# Fitting a nanobody to a gp18 domain

The surface this nanobody covers combines strand edges, exposed hydrophobic side chains and acidic loops. It belongs to a cyanophage baseplate Pam3 plug gp18 domain-containing protein from Secundilactobacillus. All structures and binding effects here are predicted rather than measured.

Target: MAQYDTIPCDPNQLPYEYTIIFDGKAYTLGFQYNEFSDQITVSISDDDGLIAREPLVLKQPIFQAVHYKDRLPLIELMPIDESGNEIEVNIDNLNLTVEIADTSTDLTDVGDDDG

Starting nanobody: QVQLVESGGGLVQPGGSLRLSCAASGSIFSPFSMGWYRQAPGKQRELVAHISNRGRAEYADSVKGRFTISRDNAKNTVYLQMNSLKPEDTAVYYCNENNYWGRDIDKIKEEYVRSWGQGTQVTVSS

Numbering is sequential along each chain, not an antibody scheme. Substitutions are always in the binder, and each round modifies the running best.

## F29Y+D104E

Q: Should I expect F29Y+D104E to leave binding intact, or change it?

A: Leave it intact, by prediction. In CDR1, Tyr29 gives up the packing Phe29 had against target Gln13 and Tyr16, apparently at little cost. CDR3 position 104 makes no lasting contact either way. The starting design stays.

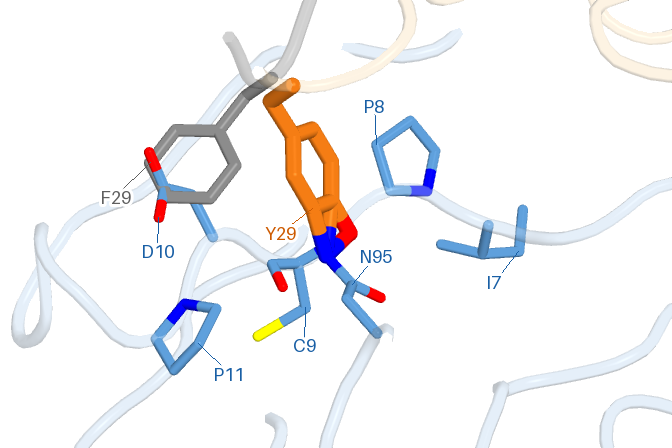
F29Y near target Pro8 and Asp10, with the old binder overlaid on the new pose, the old side chain gray, the new orange and target residues blue. Each close-up shows one of several predicted models, with close polar atoms joined by dashes; the text follows the consensus of the predictions, so the two can differ.

## F29I+N53H

Q: Is F29I+N53H a predicted improvement or regression in binding?

A: An improvement, and both substitutions carry forward. Ile29 keeps only the contact with target Tyr16. In CDR2, His53 trades a hydrogen bond to the target's Thr6 backbone for packing on Pro8. A ring against proline may suit this spot, though either substitution could be responsible.

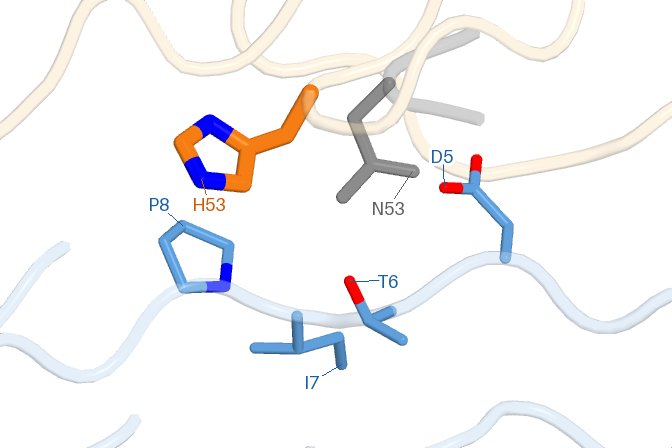
N53H beside target Thr6 and Pro8.

## S52R+W101K

Q: How does S52R+W101K look for binding?

A: Very poor; predicted binding deteriorates sharply, leaving no reliable pose. Ser52 had hydrogen-bonded to target Asp5, while CDR3's Trp101 lay against target Ile7, Ile20 and Phe22. That greasy pocket probably disfavors a charged lysine.

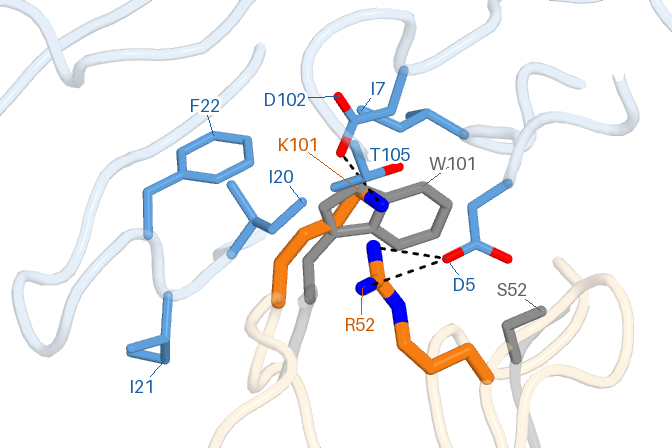
W101K and S52R with target Asp5, Ile7 and Phe22.

## I28V+Y112R

Q: Will I28V+Y112R preserve binding, or change it?

A: Change it, much for the worse, in the prediction. Ile28 only grazed target Gln13, whereas Tyr112 rested on target Ile21. Losing that aromatic cover is the likelier cause, but the resulting pose is too uncertain to interpret.

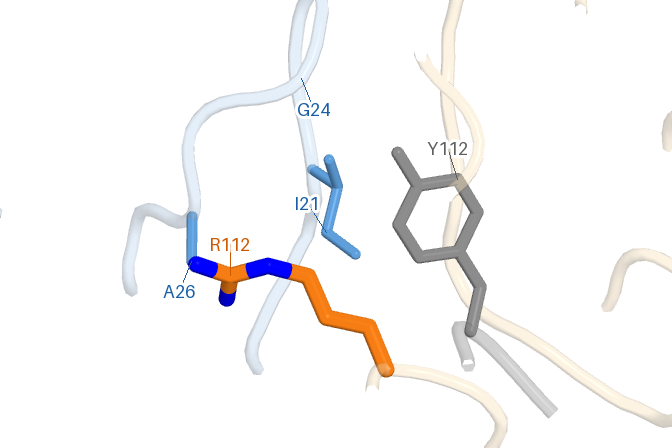
Y112R near target Ile21.

## H53N+W101F+K107G

Q: Is H53N+W101F+K107G expected to bind better or worse than the running best?

A: Worse. Asn53 exchanges packing on target Pro8 for hydrogen bonds to Thr6. Phe101 occupies the pocket and reaches target Ile75, but lacks the ring NH that lets tryptophan bond to Asp102. Gly107 loses lysine's light touch on target Asp23.

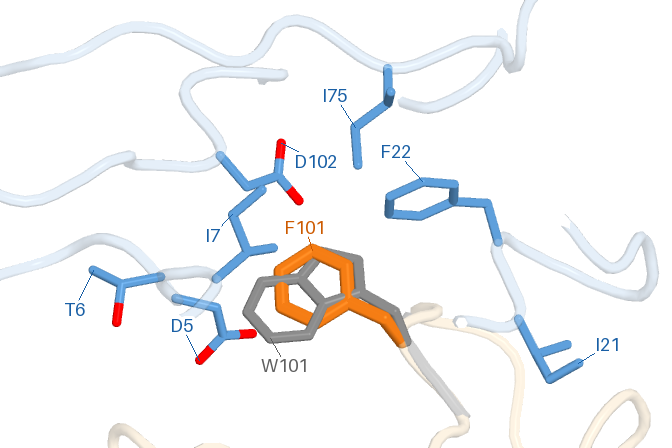
W101F among target Phe22, Ile75 and Asp102.

## I29F+H53N+W101F

Q: What is the binding outlook for I29F+H53N+W101F?

A: Unremarkable, with predicted binding about unchanged, so the running best stays. Asn53 and Phe101 behave as before, and Phe29 loses hold of target Tyr16. Phenylalanine therefore seems tolerable at 101. Gly107 may explain the previous loss, although position 29 also differs.

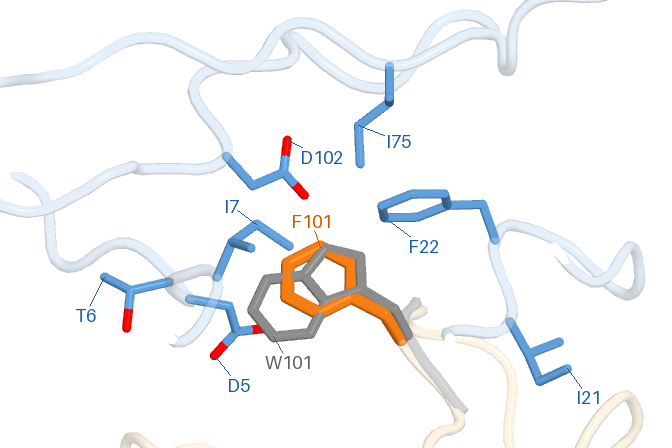
W101F with target Ile7, Phe22 and Ile75.

## F32I+N99L+W101M

Q: Should I expect F32I+N99L+W101M to shift binding?

A: Yes, for the worse, as modelled. Ile32 adds target Ile20 to its Pro8 and Tyr18 contacts. However, Leu99 loses asparagine's hydrogen bond to the target's Thr19 backbone and its packing on Ile20 and Ile21. Met101 stays in the pocket without bonding to target Asp102. These losses plausibly outweigh the gain.

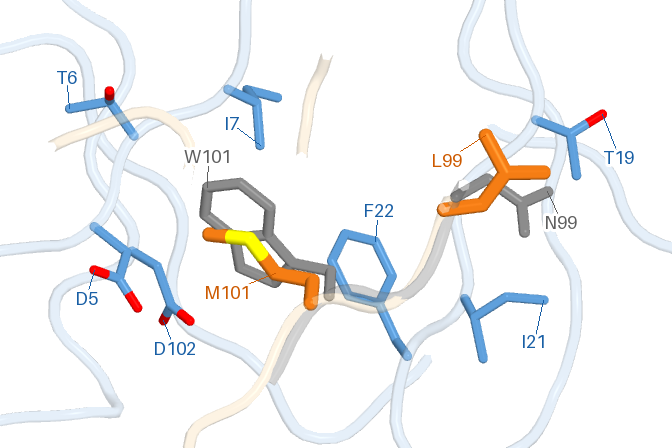
W101M and N99L near target Thr19, Ile21 and Phe22.

## R54L+R56M

Q: Does R54L+R56M mark a step forward or back in predicted binding?

A: A step back. CDR2's Arg54 and Arg56 formed salt bridges with target Glu99 and Asp5, respectively. Leu54 rests on target Asp5 and Thr6, and Met56 just brushes Asp5. This acidic patch appears to prefer positive partners.

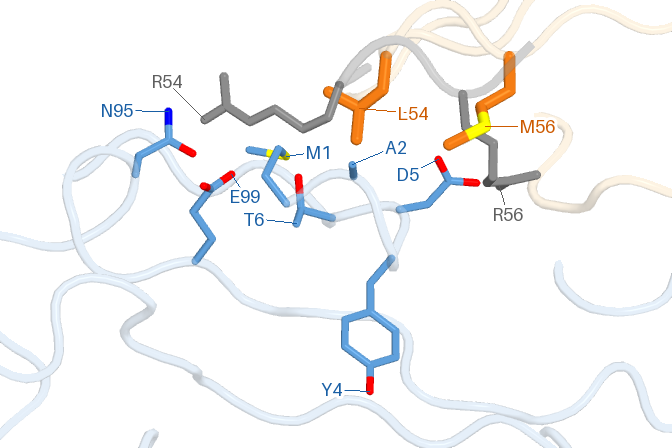
R54L and R56M near target Asp5 and Glu99.

## S30G+S52M

Q: How does S30G+S52M look for binding?

A: Promising: predicted binding improves, and both substitutions are kept. Met52 packs against target Asp5 instead of hydrogen-bonding to it. Unlike Ser30, Gly30 grazes target Pro8 and Tyr18, and neighboring Ile29 now reaches Tyr18 too. Glycine may let CDR1 settle closer.

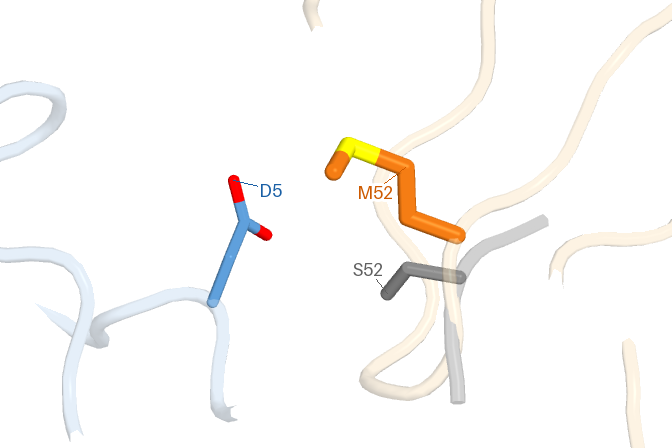
S52M beside target Asp5.

## P31I+H53R+W101G

Q: Will P31I+H53R+W101G leave binding alone, or change it?

A: Change it, for the worse, by prediction, and the pose moves. Arg53 gains a salt bridge to target Glu99, but Ile31 loses proline's packing on target Tyr18 and Ile20. Gly101 keeps only its backbone bond to target Ile21. The emptied pocket probably contributes.

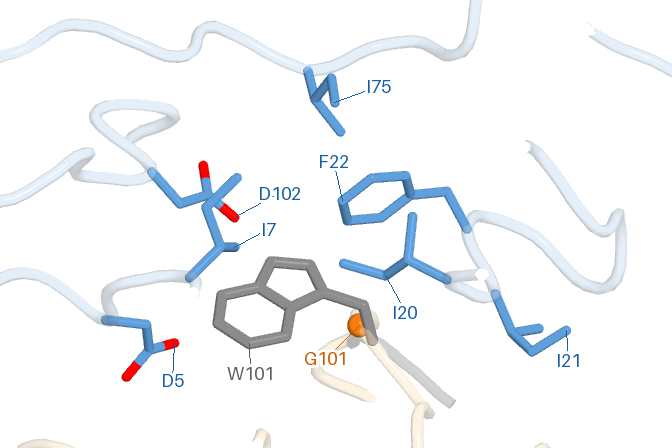
W101G with target Ile7, Ile20 and Phe22.

## S27N+G30L

Q: In predicted binding, is S27N+G30L an improvement or a regression?

A: A regression. Asn27 loses serine's faint contact with target Gln13. Leu30 packs on target Pro8, but Ile29 leaves Tyr18 and His53 loses its bond to the Thr6 backbone. Bulk at 30 may displace nearby contacts.

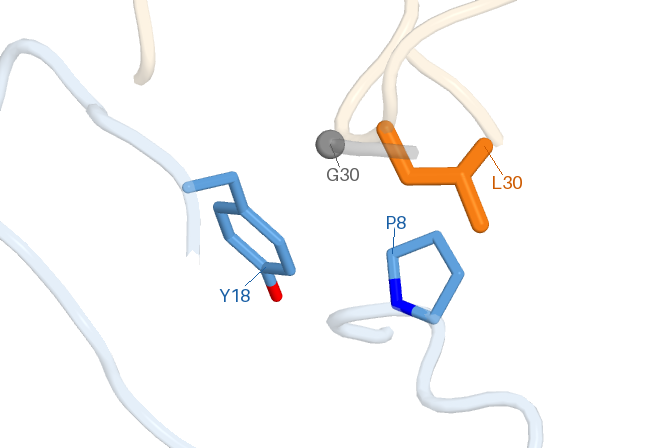
G30L near target Pro8 and Tyr18.

## P31E+Y100R

Q: What are the binding prospects of P31E+Y100R?

A: Very poor; predicted binding falls steeply. Glu31 abandons target Tyr18 and Ile20, although Phe32 moves onto them. Arg100 packs on target Ile21 as tyrosine did, and Lys107 loses its salt bridge to target Asp23. Charges beside hydrophobic surface may be costly, but the contacts hardly explain so large a drop.

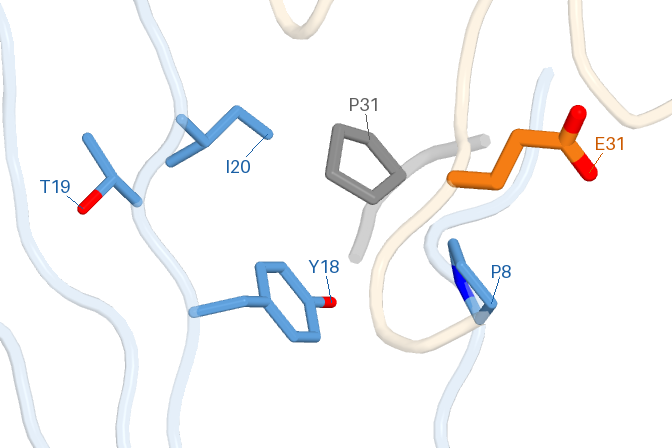
P31E near target Pro8, Tyr18 and Ile20.

## M52S+R103Y+K107V

Q: Should I expect M52S+R103Y+K107V to alter binding?

A: Yes, for the better, as computed, and all three carry forward. Ser52 restores the hydrogen bond to target Asp5. Where Arg103 leaned on target Thr105, Tyr103 packs on Asp102 and hydrogen-bonds to it and Ser104. Val107 gives up the salt bridge, merely skimming target Asp23 and Gly24. The added hydrogen bonds may more than compensate.

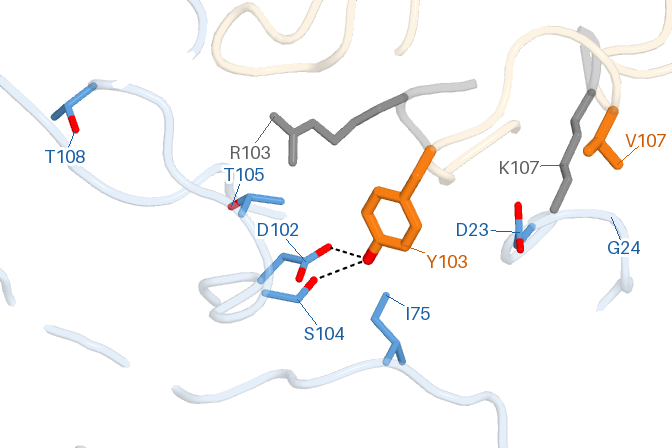
R103Y and K107V near target Asp23, Asp102 and Ser104.

## I29F+V107A

Q: Is I29F+V107A predicted to gain or lose ground in binding?

A: It loses a great deal. Phe29 only brushes target Tyr16 and Tyr18, where isoleucine packed, and Ala107 loses valine's slight contacts. His53 also leaves target Pro8. Phe29 was tolerated earlier, so the cause may be Ala107 or the changed surroundings.

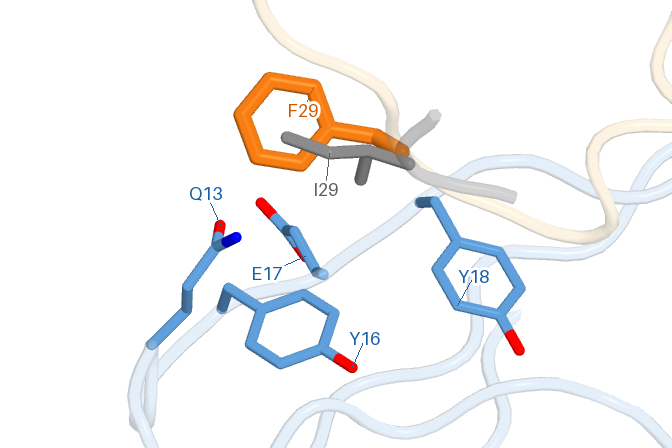
I29F near target Tyr16 and Tyr18.

## Y59K+N99M+Y103N

Q: How does Y59K+N99M+Y103N look for binding?

A: Unremarkable, with predicted binding about level, so the running best stays. Position 59, previously uninvolved, gains a salt bridge to target Asp114. Met99 loses the hydrogen bond to target Thr19 but keeps backbone pairing with Ile21, and Asn103 loses tyrosine's contacts. Gains and losses may cancel.

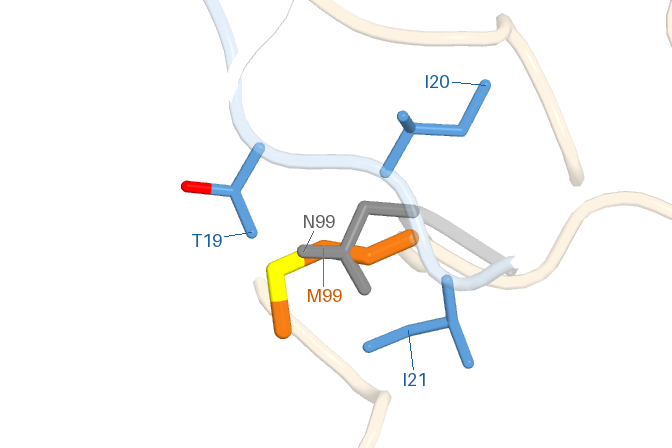
N99M beside target Thr19, Ile20 and Ile21.

## What this target wants

The best design comes from the M52S+R103Y+K107V round. It differs from the start by F29I+S30G+N53H+R103Y+K107V and is predicted to bind far better, with a confidently modelled interface.

Final nanobody: QVQLVESGGGLVQPGGSLRLSCAASGSIIGPFSMGWYRQAPGKQRELVAHISHRGRAEYADSVKGRFTISRDNAKNTVYLQMNSLKPEDTAVYYCNENNYWGYDIDVIKEEYVRSWGQGTQVTVSS

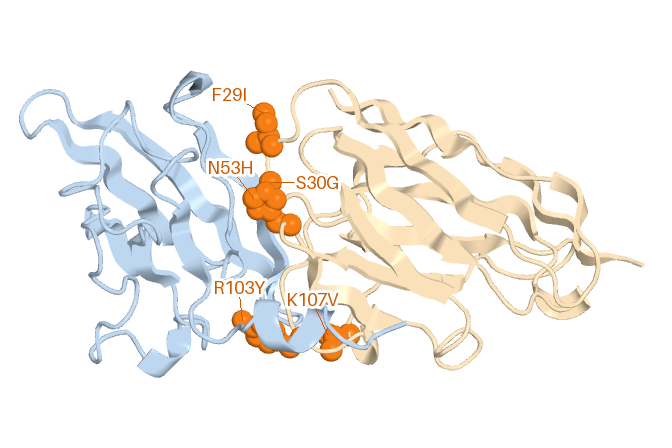
The final complex, with the target pale blue, the binder pale orange and side chains that differ from the start as orange spheres.

The predictions favor a CDR3 whose backbone pairs with target Ile21 and whose position 101 holds an aromatic, tryptophan or possibly phenylalanine, against target Ile7, Ile20 and Phe22. Binder Tyr100 and Tyr112 cover target Ile21. Asn99 and Tyr103 add hydrogen bonds, though neither seems indispensable.

In CDR2, they favor arginines at 54 and 56 facing target Glu99 and Asp5, with Ser52 and His53 alongside. In CDR1, they favor Ile29 and Pro31 on the target's Tyr16, Tyr18 and Ile20 patch, separated by a small Gly30.

Because substitutions came in groups, individual credit remains an inference. Still, the predictions discourage charges at binder positions 31, 100, 101 and 112, removing both CDR2 arginines, bulk at 30, glycine at 101, and shrinking 107 to alanine or glycine.